# Fitting a minibinder to a β-strand surface

A surface built mostly from β-strands sets a binder two chemical tasks at once. It must cover greasy side chains closely enough to exclude water, and it must find partners for the polar groups it buries along the way. Here the surface belongs to a carboxypeptidase-like regulatory domain-containing protein from Sanguibacteroides justesenii, and the binder has 72 residues. All structures and binding outcomes below are computed, not measured.

Target sequence: MKKTILCCILLCSLLSTDANSTIFSTKPTLYTIMCAILNKTDNTPVEVATLTVKNKTQGGENKFTVNGGLFDLIFEAGTTLELTVEAVGYAAQKQTITITEDDVFIFYMQPE

Starting binder: SLREILEIYREALEEGGLEEYFKKNPEAKARRFFPPVKYDPKTGIYFRAGPFYLRSKKALRKAIEALEKMLQ

Modelled complex:
Amino acid sequence: MKKTILCCILLCSLLSTDANSTIFSTKPTLYTIMCAILNKTDNTPVEVATLTVKNKTQGGENKFTVNGGLFDLIFEAGTTLELTVEAVGYAAQKQTITITEDDVFIFYMQPE
Amino acid sequence: SLREILEIYREALEEGGLEEYFKKNPEAKARRFFPPVKYDPKTGIYFRAGPFYLRSKKALRKAIEALEKMLQ
């Protein structure tokens, strides 16, 4: 009886994404990108950086602070992002990515 | 620490991925290396400062290479 209720809850979750939901909304496939920001000369992490994310597919732009040289981006498959990394003492780095799977990207920052 | 994350990733790769590693080491999952993901409505992305839970072995291997370069 109670296990049947649990199965119904799981099935209801699947059914709540039925034809009506499919017509008006489709759950997108999301991919995760781990990014690292390294000093190009010695491969040490850049301790503080500013990340500018520009969504080239949907539009929009925002800035994020990255501490410790690691960050993750999770976004809809097929999205193109323009990523700009800036840090005091380094030349800015810009990459444009379109991702179809989980991946890792590295920004090698050139000391000035 | 980055070395602790690297050790976890190396062991996870041998176990078949981070999910398999955490099945065998449930106490390690309680460690909070990974801050919560935040949705950004301006760009439509989710952002996380810091390392996180990589699902594919290919991505895990690339992350190990990146961490090894950071630590030399």
């Amino acid at each position: 009886m109670k296990k049947t209720i649990l199965c119904c809850i799981l099935l209801c979750s699947l059914l709540s994404t039925d034809a009506n939901s499919t017509i008006f909304s489709t759950k997108p496939t999301l991919y995760t990108i781990m990014c690292a920001i390294l000093n190009k000369t010695d491969n040490t992490p850049v301790e503080v950086a500013t990340l500018t994310v520009k969504n080239k597919t949907q539009g929009g732009e925002n800035k994020f602070t990255v501490n410790g040289g690691l960050f993750d981006l999770i976004f809809e498959a097929g999205t193109t992002l323009e990523l700009t990394v800036e840090a005091v003492g380094y030349a800015a780095q810009k990459q444009t990515i379109t991702i179809t799977e989980d991946d890792v990207f590295i920004f090698y920052m050139q000391p000035e | 620490s980055l070395r602790e994350i690297l050790e976890i990733y190396r062991e996870a790769l041998e176990e078949g991925g981070l999910e398999e590693y955490f099945k065998k080491n449930p106490e390690a999952k309680a460690r909070r290396f990974f801050p919560p993901v935040k949705y950004d409505p301006k760009t439509g992305i989710y952002f996380r400062a810091g390392p996180f839970y990589l699902r594919s072995k290919k991505a895990l291997r690339k992350a190990i290479e990146a961490l090894e370069k950071m630590l030399q």

Each mutant is made from the running best and compared with it. Residues are the binder's unless marked as the target's.

## The loops and their neighbours

Problem. Is predicted binding preserved in F52D+A63I?

Solution. No, it is predicted to fall. The changes put a charge in a loop and a branched side chain in helix 4. Neither this mutant nor the starting design settles into a reliable pose, so contacts cannot explain the result. The starting design remains the running best.

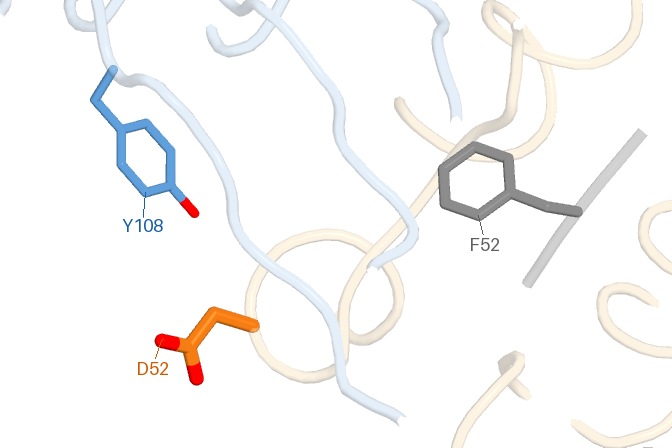
F52D near target Tyr108, with the old binder overlaid on the new pose, the old side chain gray, the new one orange and target residues blue. The close-ups each come from a single predicted structure, whose polar contacts are dashed; some don't hold up in repeat predictions, and the text doesn't count them.

Problem. Report the expected binding outcome of V37P+I45V.

Solution. Likely improved, and a credible pose appears. Pro37, in a loop, rests on target Ile74, while Val45 in strand 2 meets target Leu73, Phe75 and Leu81. Proline may stiffen the loop and valine suits a strand facing greasy partners, but their contributions cannot be separated. Both carry forward.

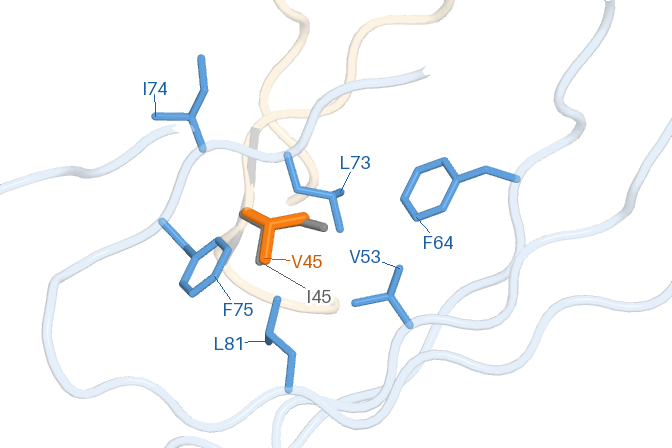
I45V among target Val53, Phe64, Leu73, Ile74, Phe75 and Leu81.

Problem. Is R55K predicted to be a stronger binder or a weaker one?

Solution. Neither; predicted binding is equivalent. This loop position hydrogen-bonds to target Asp102 through its backbone, which lysine supplies just as arginine does. Arg55 stays.

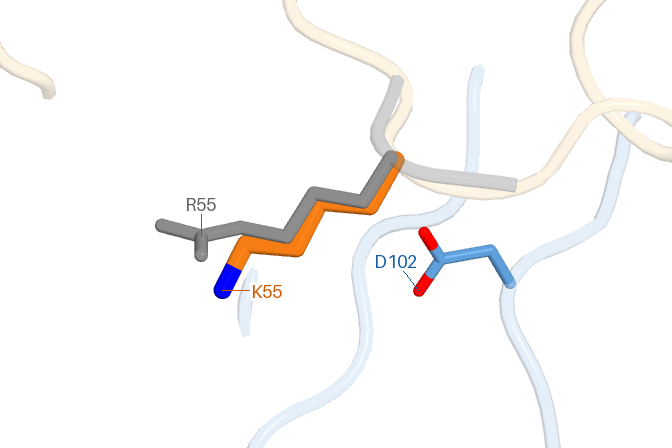
R55K beside target Asp102.

Problem. What verdict would you give A49V?

Solution. Neutral; modelled binding is flat. Ala49, in a loop, only grazes target Leu70 and Phe71. Valine also brushes target Thr65 and Asn67, but apparently buries too little to matter. Ala49 stays.

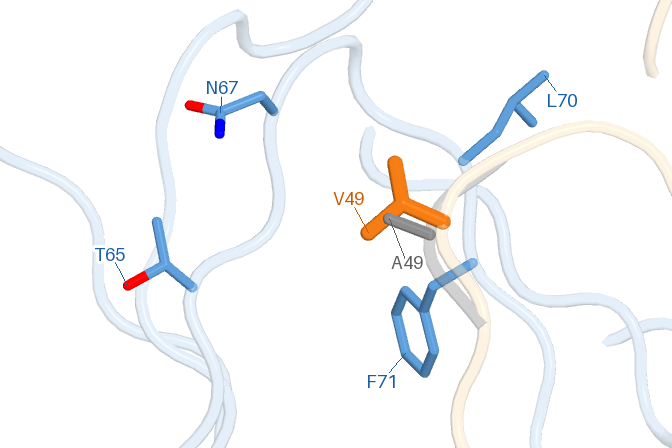
A49V near target Thr65, Asn67, Leu70 and Phe71.

Problem. Is predicted binding preserved in G50A+L54Y?

Solution. Yes, it is essentially preserved in the model. Ala50 loses glycine's backbone hydrogen bond with target Leu70. Further along the loop, Tyr54 keeps leucine's contact with target Met34 and adds target Thr32. The effects may cancel, or both may be small. Neither change is kept.

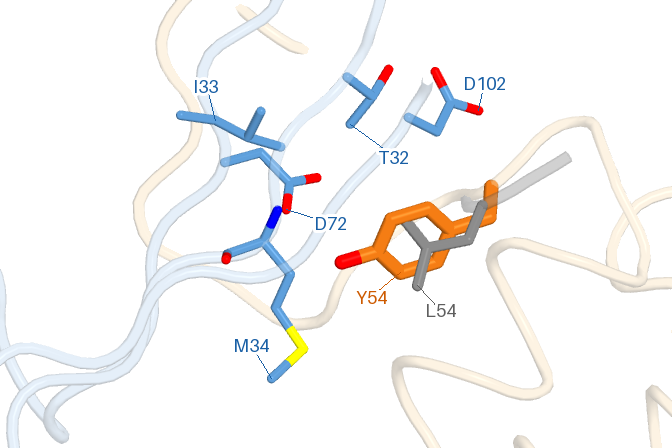
L54Y with target Thr32, Ile33, Met34, Asp72 and Asp102.

## Helix 4 and the adjoining contacts

Problem. Report the expected binding outcome of T43D+M70A.

Solution. Likely greatly impaired, with no dependable pose left. Loop residue Thr43 lies against target Val53, Glu61 and Asn62, and its backbone bonds to target Asn55. Met70 in helix 4 covers target Leu38, Pro45 and Leu70. Aspartate may be repelled by the nearby glutamate, and alanine is probably too short to replace methionine. Either could be responsible, and both are discarded.

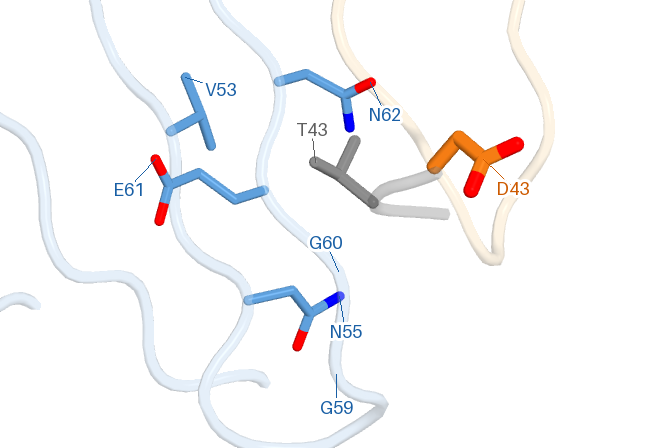
T43D with target Val53, Asn55, Glu61 and Asn62.

Problem. Is K62M predicted to be a stronger binder or a weaker one?

Solution. Neither; the prediction is about the same. Methionine keeps this helix 4 position against target Val104 but gives up the salt bridge with target Asp103, and a few other contacts along the helix lapse. The ion pair seems dispensable, perhaps because water competes for it. Lys62 stays.

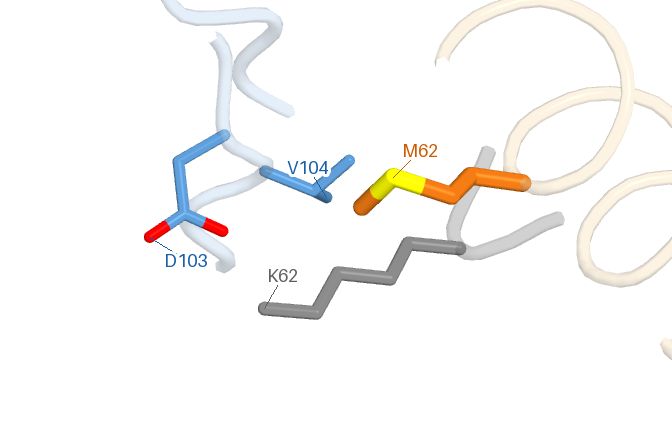
K62M beside target Asp103 and Val104.

Problem. What verdict would you give L54E+K58R?

Solution. Neutral; computed binding is flat. Glu54 loses leucine's hold on target Met34 and finds no steady partner. Arg58 in helix 4 keeps the salt bridge with target Glu101 and adds a hydrogen bond to the backbone of target Asp102. That gain might mask a loss at position 54. The running best is unchanged.

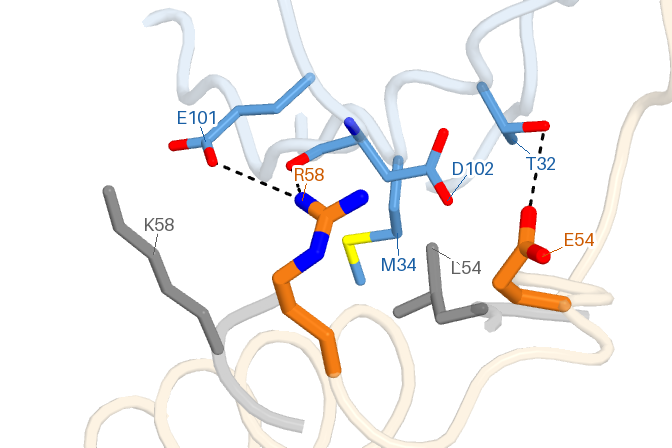
L54E+K58R with target Thr32, Met34, Glu101 and Asp102.

Problem. Is predicted binding preserved in F52V?

Solution. Yes, essentially, according to the model. Phe52 spreads from its loop over target Met34, Leu70, Phe71 and Asp72, whereas valine reaches only target Met34 and Asp72. The ring's extra coverage appears to be worth little. Phe52 stays.

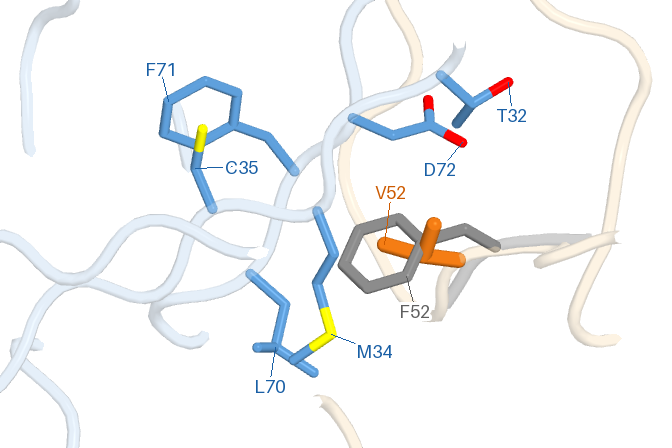
F52V near target Met34, Leu70, Phe71 and Asp72.

Problem. Report the expected binding outcome of F47Y+M70I.

Solution. Likely comparable. Phe47 in strand 2 sits among target Leu51, Phe64, Val66, Phe71 and Leu73. Tyrosine loses target Val66 but hydrogen-bonds to the backbone of target Thr65, which may offset the cost of burying a hydroxyl. Ile70 retains only target Leu38. Neither change is adopted.

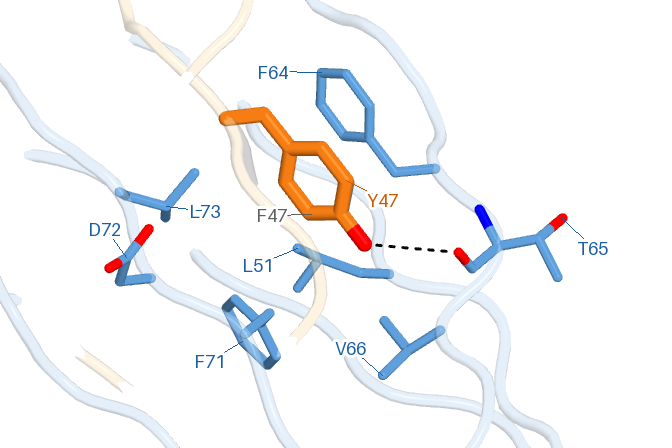
F47Y among target Leu51, Phe64, Thr65, Val66, Phe71 and Leu73.

Problem. Is A66V predicted to be a stronger binder or a weaker one?

Solution. A stronger one, by prediction. Ala66 in helix 4 hardly reaches target Met34 and Ile106, while valine nestles against both. Lys69 also gains contact with target Asn43. The added methyl groups probably fill a greasy gap. Val66 joins the running best.

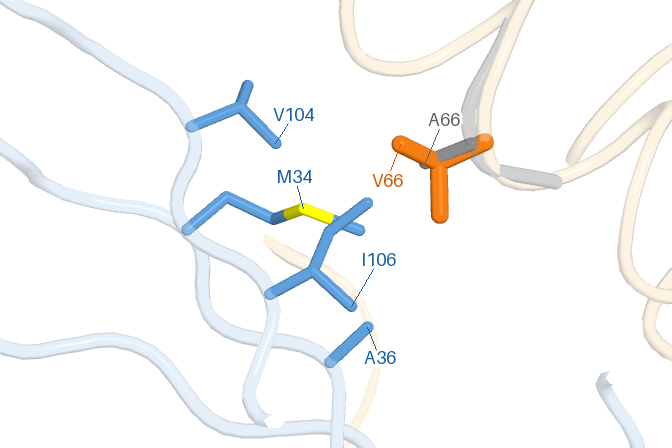
A66V with target Met34, Ala36, Val104 and Ile106.

## The strands and the loop after strand 2

Problem. What verdict would you give D40M+V45I?

Solution. Neutral; predicted binding is flat. Asp40 in strand 1 lies against target Asn62 and Phe64 and hydrogen-bonds to the asparagine. Methionine keeps the packing without the bond, while Thr43 picks up its own bond to target Asn62, possibly compensating. Ile45 trades target Leu73 for target Val53 and Phe64, staying in greasy company. Neither change is kept.

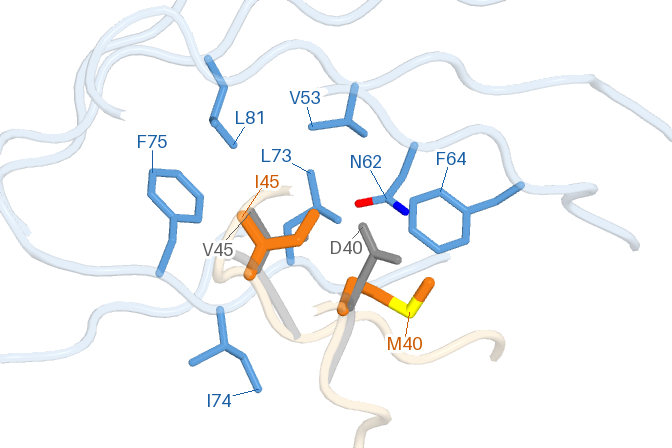
D40M+V45I with target Val53, Asn62, Phe64, Phe75 and Leu81.

Problem. Is predicted binding preserved in F47I+M70Y?

Solution. Yes, the model leaves it about level. Ile47 touches only target Phe64 and Leu73. Tyr70 leaves target Leu38, keeps target Pro45 and Leu70, and bonds to the backbone of target Gly68. Both positions seem to accept other sizeable, largely nonpolar side chains, at least in combination. The running best stands.

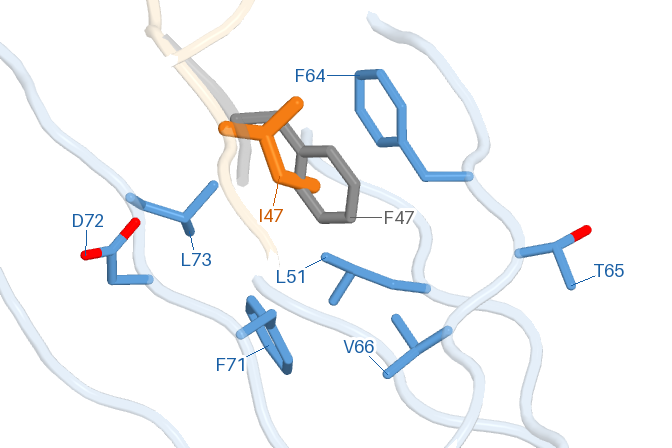
F47I among target Leu51, Phe64, Val66, Phe71 and Leu73.

Problem. Report the expected binding outcome of A28I+Y53G.

Solution. Likely greatly improved. Position 28 in helix 3 has no steady target contact before or after. In the loop, Tyr53 only skims target Thr32 and Asp72, but the backbones of Gly53 and Phe52 now both hydrogen-bond to target Asp72. Pro51 settles on target Met34 and Leu70 as Phe52 leaves them. Glycine plausibly lets the loop draw closer, though an indirect effect of Ile28 cannot be excluded. Both carry forward.

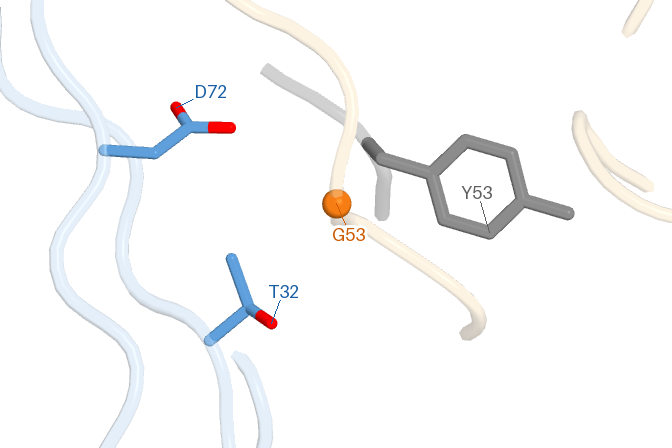
Y53G beside target Thr32 and Asp72.

Problem. Is L2I+R55K predicted to be a stronger binder or a weaker one?

Solution. Neither; computed binding is equivalent. Ile2 in helix 1 touches target Leu70 as leucine does. Arg55 by now has a salt bridge with target Asp102 and a bond to the backbone of target Leu30. Lysine loses both but keeps its own backbone bond to target Asp102, again suggesting that the main chain matters more here. Neither change is kept.

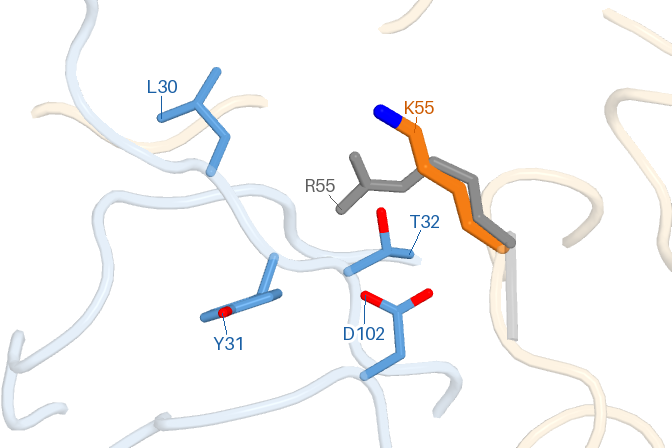
L2I+R55K at position 55, with target Leu30, Tyr31, Thr32 and Asp102.

Problem. What verdict would you give G50N?

Solution. Very favourable; predicted binding rises sharply. The contacts do not readily explain it, since Asn50 loses glycine's backbone bond with target Leu70 and only brushes target Asp72. Elsewhere, Leu54 gains target Asp102 and Leu67 gains target Leu70, while Pro51, Ala63 and Val66 leave target Met34. Asparagine tolerates unusual turn geometries and may reshape the loop in a way alanine does not. Asn50 carries forward.

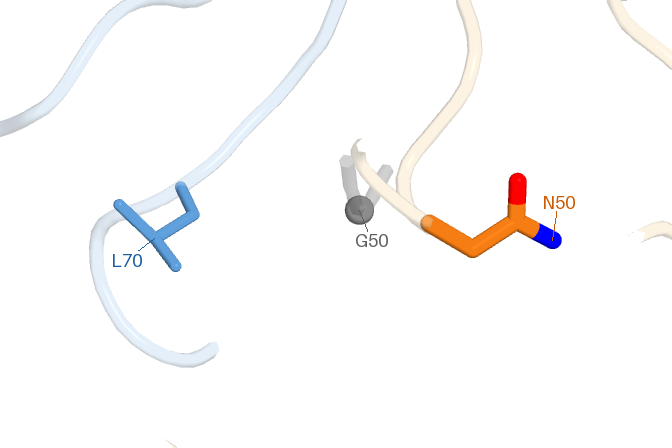
G50N near target Leu70.

Problem. Is predicted binding preserved in I28A+G53Y?

Solution. No, it is predicted to drop steeply. Gly53 now bonds through its backbone to both target Thr32 and Asp72. Restoring tyrosine leaves only glancing contact, and Leu54 slips off target Ile33 and Asp102. Position 28 still has no steady partner. This supports the case for glycine, although the two changes again travel together. Ile28 and Gly53 stay.

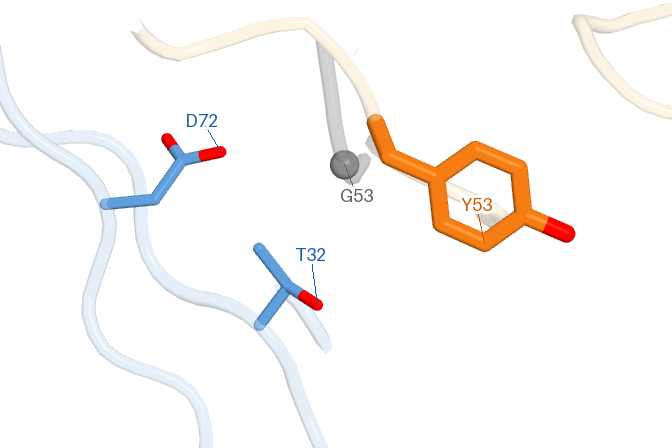
G53Y beside target Thr32 and Asp72.

Problem. Report the expected binding outcome of D40N.

Solution. Likely impaired. Asn40 loses aspartate's hydrogen bond to target Asn62 and its packing against target Asn62 and Phe64. Pro37, Lys42 and Thr43 also shed contacts, while Lys38 and Tyr46 gain some. Uncharged methionine was tolerated alongside V45I, so the trouble may be losing touch with this patch more than losing the charge. Asp40 stays.

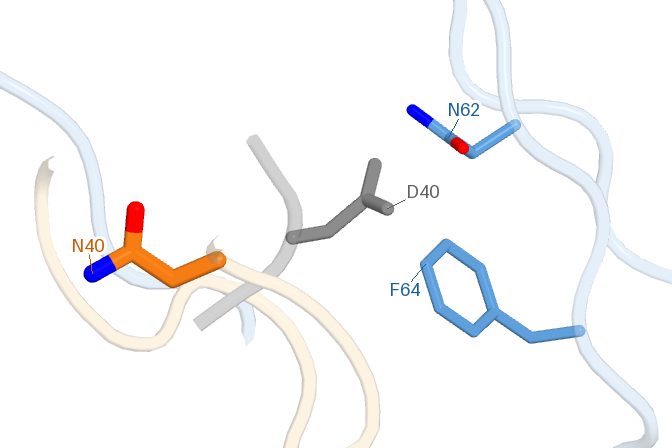
D40N near target Asn62 and Phe64.

## What the target asks of a binder

The best design overall carries A28I+V37P+I45V+G50N+Y53G+A66V and is predicted to bind far better than the start, with a confidently modelled interface.

Final binder: SLREILEIYREALEEGGLEEYFKKNPEIKARRFFPPPKYDPKTGVYFRANPFGLRSKKALRKAIEVLEKMLQ

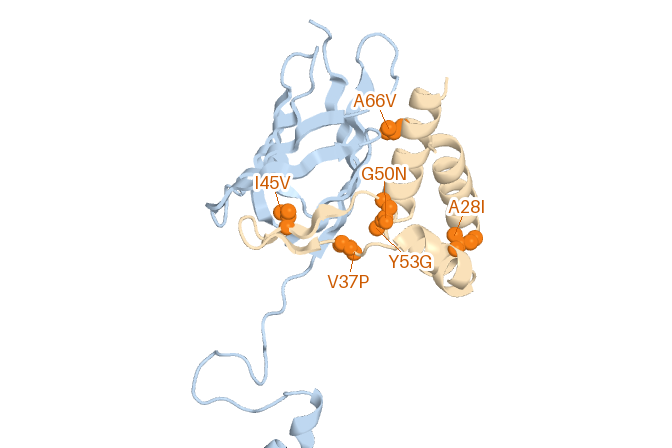
The whole final complex, with the target pale blue, the binder pale orange and side chains that differ from the start as orange spheres.

The predictions favour a strand that pairs with the target's own, Tyr46 and Arg48 bonding backbone to backbone with target Ile74 and Asp72. Around it they favour nonpolar side chains: Pro37 on target Ile74, valine or isoleucine at 45 against target Phe75 and Leu81, and a sizeable residue at 47 against target Phe64 and Leu73.

In the following loop, the predictions favour asparagine at 50 and, from paired changes, glycine at 53, whose backbone meets target Thr32 and Asp72. Along helix 4 they favour valine at 66 against target Ile106 and tolerate several large side chains at 70. The salt bridges of Arg55 and Lys62 appear optional.

The model argues against tyrosine at 53 with alanine at 28, against aspartate at 43 with alanine at 70, and against asparagine at 40, where the side chain seems to need to stay in touch with target Asn62 and Phe64.